# A minibinder against a Bacillota alpha/beta hydrolase

Our target was an alpha/beta hydrolase from Bacillota.

Target sequence: MSTATVRKERLEFKSGGTACVGYLYGKSTEIPKPCIIMGAGFGGTQDTPSMVAVATAFAQAGFHAFTFDYRNLGESEGEIRQLVSVSDQQEDFMQAIRYIKKHPAVDETRLGL

Starting binder: SVEYTDTELILRFPNFGKGFRVAVIFNDKDGDPVDVFMQIKDGKLVKGSYKGKVEKVDVTYDKKKDLITARITLEPN

Modelled complex:
């Protein structure tokens, strides 16, 4: 029942020339697990209590979880981007996936079922 | 929570109540990449896609527990 060992790593990636910030959650475990990527929803940021709780719960279950701020929100930069469209958010999300797939812990934690 | 069998990966996570996106990435038993993308709004899957040996993705919402269940069914071969 221990909840110790969940770790959180701050990462940056580029999307459309914008630096986006995300956090990779995980335990120190040698058993590879799927990685779950979650984009903060409409108006939200990665640091909201509900998003942190979800990422932490996945990490406690032995998974890796990656949460991030879309451009112009939270800790992510935006060069004068006030409107976030569905297509812009989709691009940011796809770039987050592409970025995190190259992270050594995530690549090493991919599993077959 | 996370459950899995030879042919399914089942994720359960809270409903945020606003539109959000979730993706799951993993390698299947053959080492081939599997990506599942879900856009969820108010507990409903509004857009879903996948790459790899995935047969289907089902999303359900349990209002009593305020939980979303995403069931990812893999191709049997």
């Amino acid at each position: 029942m221990s909840t110790a060992t969940v770790r959180k790593e701050r990462l940056e990636f580029k999307s459309g020339g914008t630096a986006c910030v995300g956090y990779l959650y995980g335990k120190s475990t040698e058993i590879p697990k799927p990685c779950i990527i979650m984009g903060a929803g409409f108006g939200g940021t990665q640091d909201t209590p509900s998003m942190v709780a979800v990422a932490t719960a996945f990490a406690q279950a032995g998974f890796h979880a990656f949460t991030f701020d879309y451009r112009n929100l939270g800790e992510s930069e935006g060069e004068i981007r006030q409107l976030v469209s569905v297509s812009d958010q989709q691009e940011d999300f796809m770039q987050a996936i592409r970025y995190i797939k190259k992270h050594p812990a995530v690549d090493e934690t991919r599993l077959g079922l | 929570s996370v459950e899995y069998t030879d042919t399914e990966l089942i994720l359960r996570f809270p409903n945020f109540g606003k539109g959000f996106r979730v993706a799951v990435i993993f390698n299947d038993k053959d080492g081939d990449p599997v990506d599942v993308f879900m856009q969820i709004k108010d507990g409903k899957l509004v857009k879903g896609s996948y790459k790899g040996k995935v047969e289907k993705v089902d999303v359900t919402y349990d209002k009593k527990k305020d939980l979303i269940t995403a069931r990812i069914t893999l191709e049997p071969n």

Every structure and outcome here was predicted by computation, and none was measured in an experiment.

## The third strand and the side chains around it

Carrying Phe26→Gln and Lys47→Arg, the binder was predicted to hold the target far more weakly than the starting sequence, our working design for now. Gln26 still lay against target Pro34 and Leu113, but a polar amide probably suited those greasy neighbors less than a ring did. Binder position 47 only grazed target Gln90 either way, and binder Asn27 lost its backbone hydrogen bond to target Leu111.

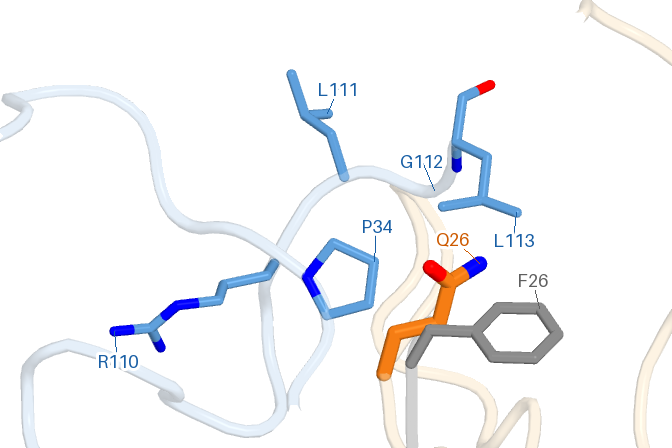
Phe26→Gln near target Pro34 and Leu113, with the old side chain gray, the new one orange and the target's residues blue. These views use one predicted model apiece and draw its polar contacts as dashes; the text follows the consensus of the predictions, so the two can differ.

When Phe13→Ser and Asp35→Glu were introduced, the modelled complex was about as tight as before, and the working design stayed. Serine gave up the ring's contact with target Phe58, while binder Phe20 picked up target Met38, perhaps in compensation. Glu35 preserved the salt bridge to target Lys101.

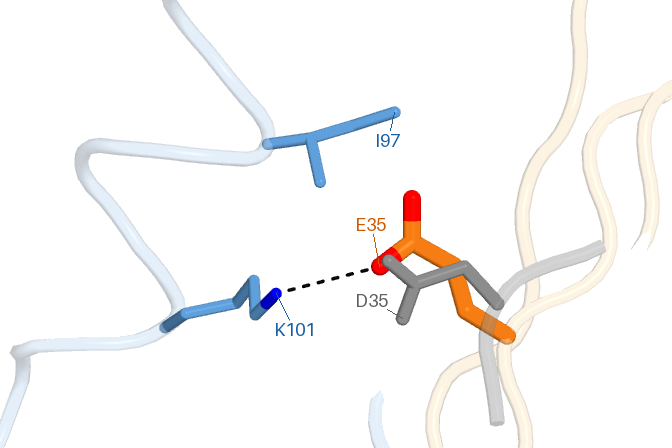
Asp35→Glu beside target Ile97 and Lys101.

Following Leu9→Tyr, Phe16→Leu, Ala23→Glu and Asp35→Trp, predicted binding was severely impaired, and the binder could not be placed reliably. Think about what had been there. Ala23 had faced target Ile37, Phe93 and Ile97, unwelcoming company for a charge, and tryptophan could not replace Asp35's salt bridge. Any of the four mutations might have contributed.

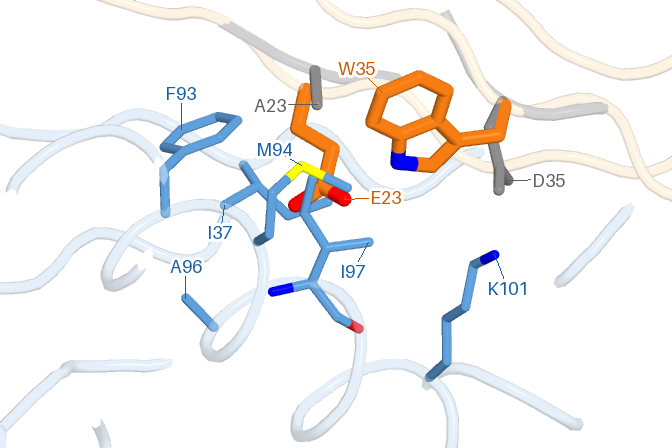
Ala23→Glu and Asp35→Trp, overlaid on the earlier pose, near target Ile37, Phe93, Ile97 and Lys101.

With Phe16→Met and Arg21→Pro, binding was expected to decrease relative to the working design. Phe16 had covered target Ser50, Met51 and Val54, whereas methionine only brushed the latter two, suggesting that a flexible chain filled this patch less well. Pro21 kept the backbone hydrogen bond to target Gly39 and the contact with Phe93, but lost arginine's hydrogen bond to target Tyr70.

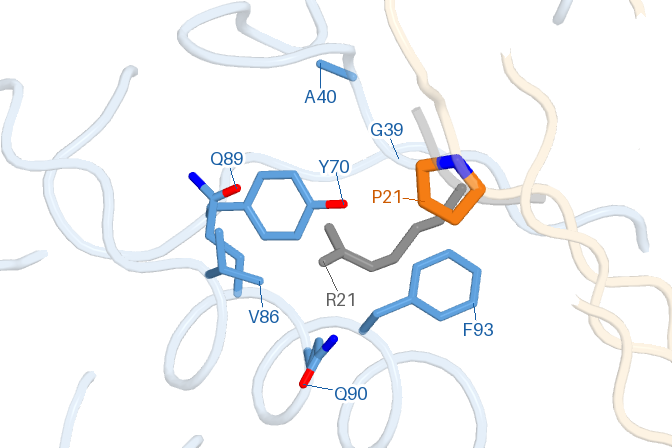
Arg21→Pro among target Gly39, Tyr70, Gln90 and Phe93.

In silico, the affinity of the Arg21→Ile and Leu74→Met variant declined steeply. Ile21 also retained target Gly39 and Phe93 while letting go of Tyr70, Gln89 and Gln90. Met74 settled against target Leu113, which leucine had hardly reached. So hydrophobic contact was gained there, and the contacts alone did not explain so large a drop.

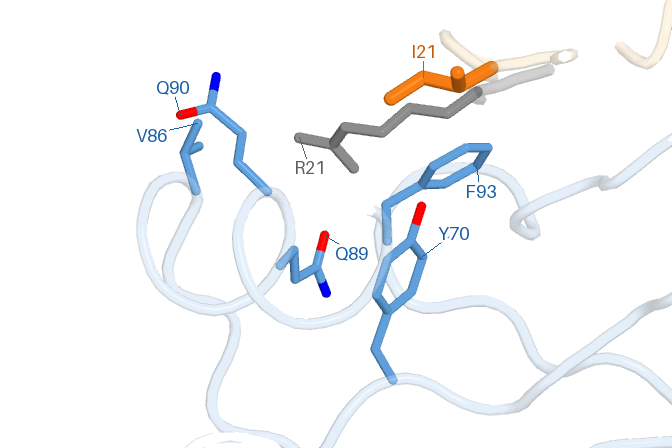
Arg21→Ile near target Tyr70, Gln89, Gln90 and Phe93.

Carrying Leu9→Phe, Arg21→Met, Ile25→Arg and Phe26→Tyr, the binder was predicted to interact far more weakly and found no dependable position. Ile25 had rested against target Cys35, Ile37 and Lys101, so arginine plausibly put a positive charge beside both hydrophobic surface and another positive charge. With four mutations together, that remained a guess.

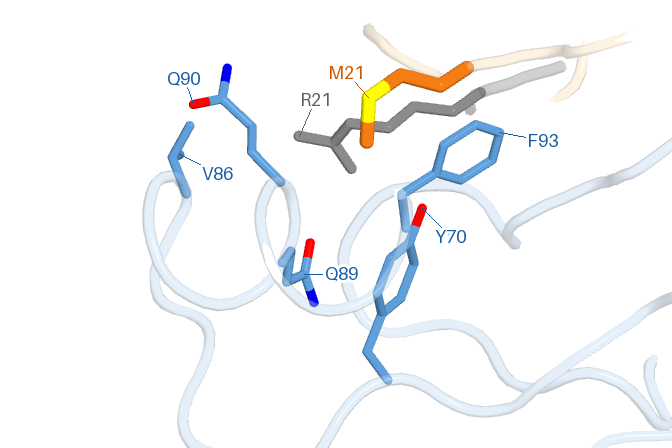
Arg21→Met near target Tyr70, Gln90 and Phe93.

When Leu11→Met and Ala23→Phe were introduced, the computed complex was essentially no tighter or looser, so neither was kept. Met11 made fuller contact with target Ile36 and reached Phe58. Phe23 preserved the backbone hydrogen bond to target Ile37 and alanine's hydrophobic neighbors, and extended to target Lys101. Evidently there was room for a ring, although losses at binder Arg21, Val22 and Asn27 may have offset the gains.

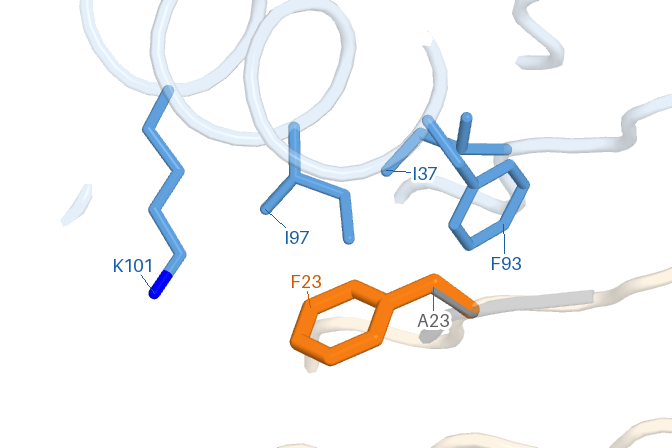
Ala23→Phe against target Ile37, Phe93, Ile97 and Lys101.

Following Leu11→Phe and Arg21→Trp, the complex showed much poorer predicted binding. Yet Phe11 lay on target Ile36 and Phe58, and Trp21 spread across target Phe42, Tyr70, Gln90 and Phe93. The hydrogen bond to Tyr70 was gone, though, and binder Val22 and Phe26 lost target Met38 and Leu113, respectively. The added bulk may have unsettled the strand.

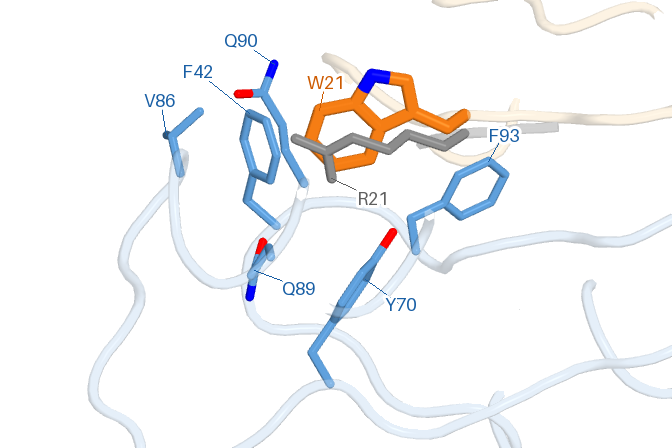
Arg21→Trp among target Phe42, Tyr70, Gln90 and Phe93.

## Hydrophobic patches beside the paired strands

With Ile25→Gln and Asp28→Asn, binding was expected to fall sharply, and no trustworthy arrangement emerged. Asp28 had scarcely met target Leu111, whereas Ile25 had paired its backbone with target Cys35 and laid its side chain on Ile37. A polar amide in that hydrophobic spot was the likelier problem.

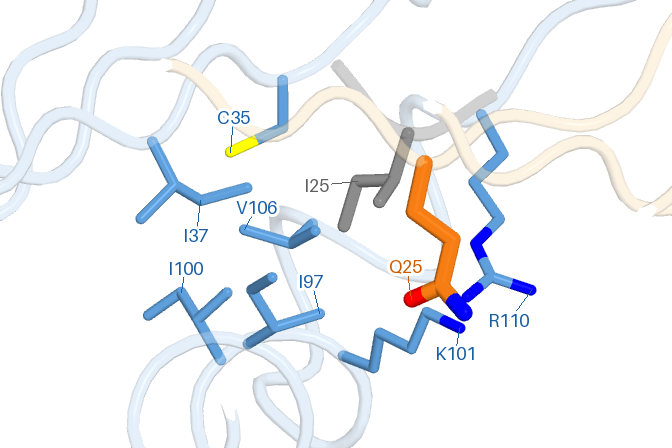
Ile25→Gln, overlaid on the earlier pose, near target Cys35, Ile37 and Lys101.

The computed affinity of the Leu9→Lys and Phe37→Leu variant dropped far below the working design's, again without a credible complex. Binder Leu9 had touched target Leu113, and binder Phe37 had touched target Phe93. Adding a charge at one site and removing a ring at the other could each have cost hydrophobic packing.

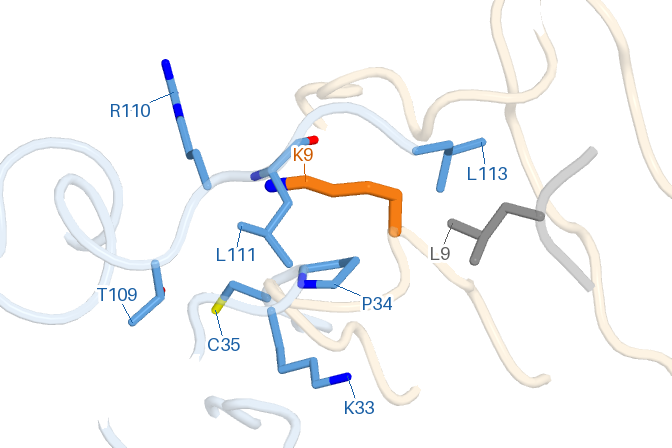
Leu9→Lys, overlaid on the earlier pose, near target Pro34, Leu111 and Leu113.

Carrying Ala23→Leu and Val24→Glu, the binder had a far weaker predicted interaction, with its placement unresolved. Remember that position 23 had accepted phenylalanine, so size alone was an unlikely explanation. Val24 had sat on target Ile36, and I would suspect the charge that replaced it, although it was never tried alone.

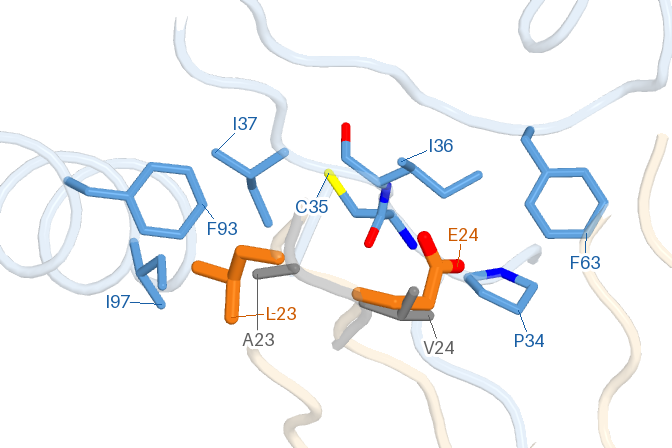
Ala23→Leu and Val24→Glu, overlaid on the earlier pose, near target Ile36, Ile37 and Phe93.

When Ile25→Leu and Asp35→Glu were introduced, the modelled complex was tighter, and this became the working design. Leu25 kept the backbone hydrogen bond to target Cys35 and the packing against Ile37 and Lys101, though it no longer packed against Cys35. Glu35 maintained the salt bridge, and binder Phe37 gained target Met94. These conservative mutations may have refined the fit, but neither was isolated.

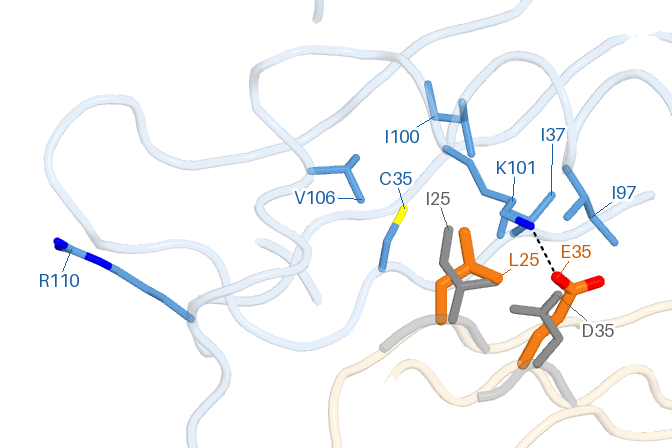
Ile25→Leu and Asp35→Glu near target Cys35, Ile37 and Lys101.

## The loop and the flanks of the interface

Following Phe16→Tyr and Phe26→Asn, predicted binding was impaired relative to this new working design. Tyr16 made a hydrogen bond to the backbone of target Ser50 but surrendered Met38 and Val54. Asn26 kept target Pro34 while losing Leu111 and Leu113. The new polar bond apparently did not repay the lost packing.

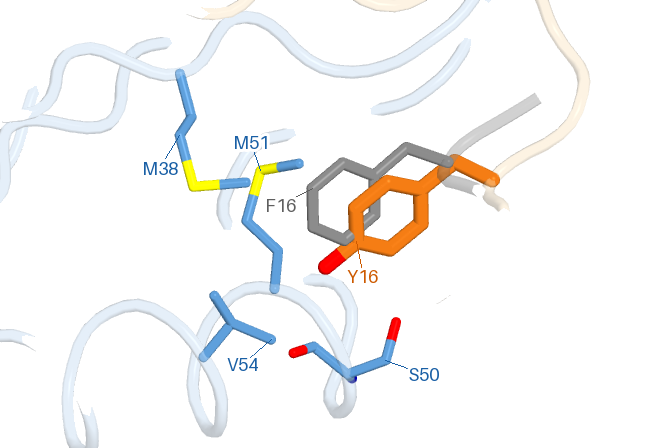
Phe16→Tyr among target Met38, Ser50, Met51 and Val54.

With Leu11→Met and Leu25→Tyr, binding was expected to decrease greatly. Met11 rested on target Ile36, and we had already seen it in a step that changed little. That pointed toward Tyr25, which held its backbone pairing and its contact with target Lys101 but lost Ile37. The site seemed to prefer a compact aliphatic side chain.

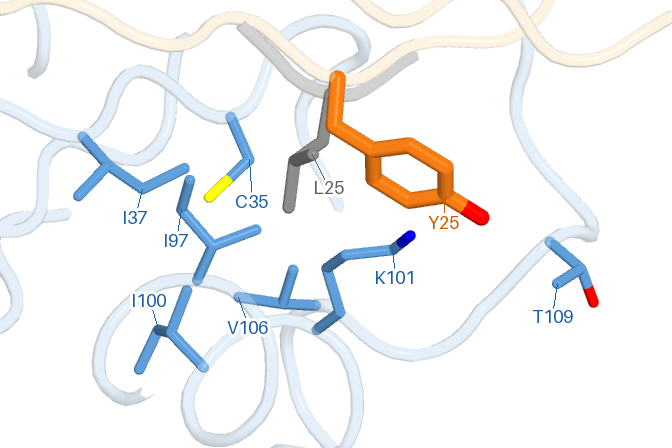
Leu25→Tyr near target Cys35, Ile37 and Lys101.

In silico, the affinity of the Val2→Thr and Gly17→Pro variant improved, and both mutations entered the working design. Threonine initially kept valine's contacts with target Phe58 and Phe63. Pro17 lightly touched target Gly41 and Ser50, where glycine had made no lasting contact. Proline restricts the backbone and may have steadied the loop. Meanwhile, binder Leu11 gained target Phe58 and binder Phe13 gained target Met38, though some contacts elsewhere lapsed.

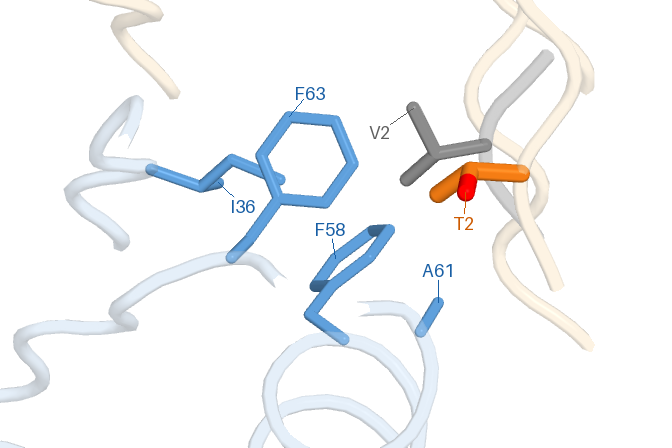
Val2→Thr beside target Phe58 and Phe63.

Carrying Asn27→Trp and Glu35→Asp, the binder was predicted to bind far more weakly and had no convincing placement. Aspartate at 35 had formed the salt bridge in the starting design, so suspicion fell mainly on tryptophan. Asn27 had hydrogen-bonded to the backbone of target Leu111, a role that a bulky indole might struggle to fill.

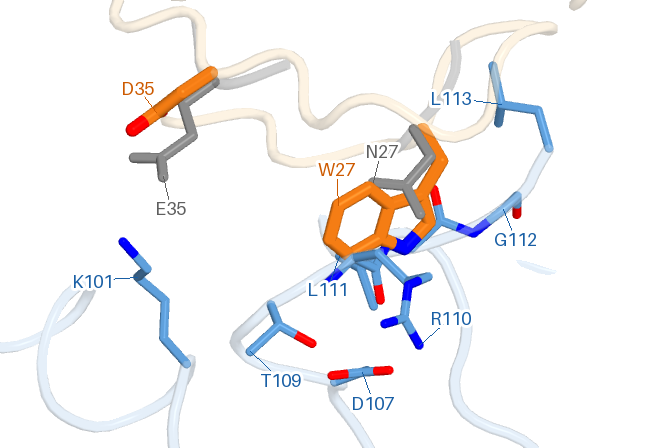
Asn27→Trp and Glu35→Asp, overlaid on the earlier pose, near target Lys101, Arg110 and Leu111.

When Phe13→His and Val24→Ile were introduced, the computed complex was weaker. His13 retained target Phe58 but lost Met38 and Val54, while Ile24 stayed on target Ile36. Binder Leu11 and Val22 also lost hydrophobic contacts. Since serine at 13 had been tolerated in an earlier design, I would hesitate to blame polarity alone.

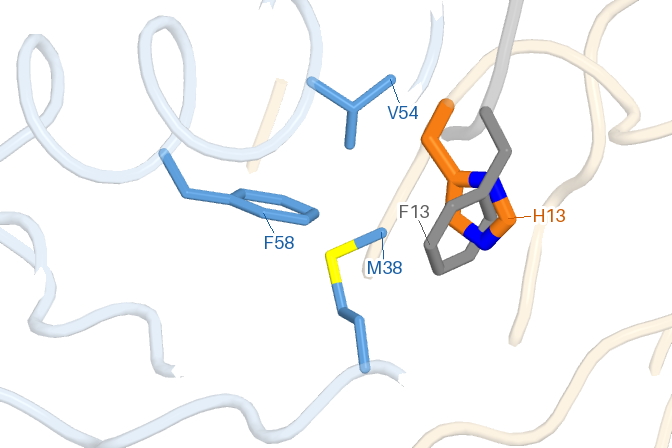
Phe13→His beside target Met38, Val54 and Phe58.

Following Tyr4→Asp, Arg21→Ser, Gly48→Ala and Tyr50→Trp, the complex showed improved predicted binding, and all four were carried forward. Ser21 kept the backbone hydrogen bond to target Gly39 and the contact with Phe93, so arginine's bond to target Tyr70 was dispensable here. Asp4 left target Leu113 as binder Leu9 regained it. Binder positions 48 and 50 made no persistent target contact before or after. The contacts did not explain the gain.

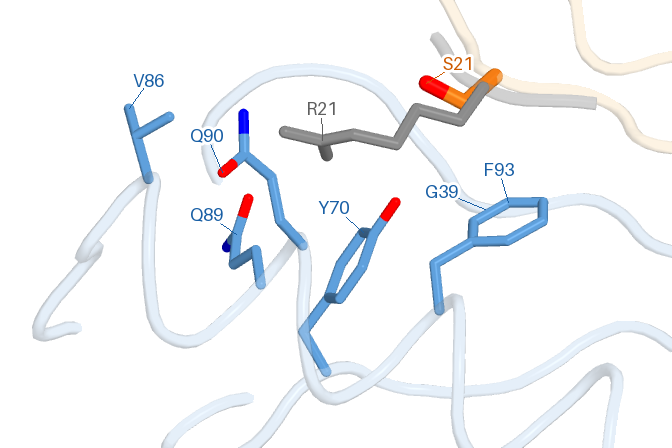
Arg21→Ser near target Gly39, Tyr70 and Phe93.

## The whole interface

That step gave the best design overall, with a confidently modelled interface and predicted binding far better than the starting binder's. It carried Val2→Thr, Tyr4→Asp, Gly17→Pro, Arg21→Ser, Ile25→Leu, Asp35→Glu, Gly48→Ala and Tyr50→Trp.

Final binder: STEDTDTELILRFPNFPKGFSVAVLFNDKDGDPVEVFMQIKDGKLVKASWKGKVEKVDVTYDKKKDLITARITLEPN

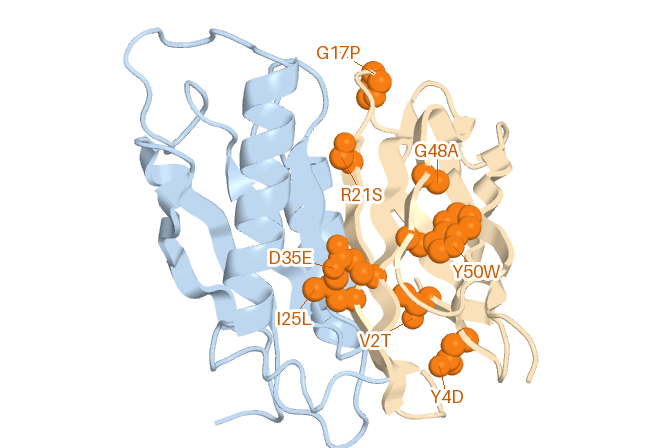
The whole final complex, with the target pale blue, the binder pale orange and side chains that differ from the start as orange spheres.

So what does this target want? The predictions favor strand pairing, with the backbone of binder residues 19, 21, 23 and 25 bonded to target Gly41, Gly39, Ile37 and Cys35, and binder Asn27 bonded to the backbone around target Leu111.

Around that spine, they favor hydrophobic side chains. On one face, binder Phe20, Val22 and Val24 cover target Met38 and Ile36, while Leu11, Phe13, Pro14 and Phe16 extend the cover toward target Met51, Val54 and Phe58. Binder Leu9 and Phe26 meet target Leu113. On the other face, binder Ala23, Leu25 and Phe37 meet target Ile37, Phe93 and Ile97, and an acid at binder 35 pairs with target Lys101. At binder 21, serine can suffice.

The predictions argue against charges at binder 9, 23, 24 or 25, polar or aromatic replacements at 25, larger hydrophobic residues at 21, tryptophan at 27, and giving up phenylalanine at 16 or 26. Because mutations always came in groups, these preferences are inferences.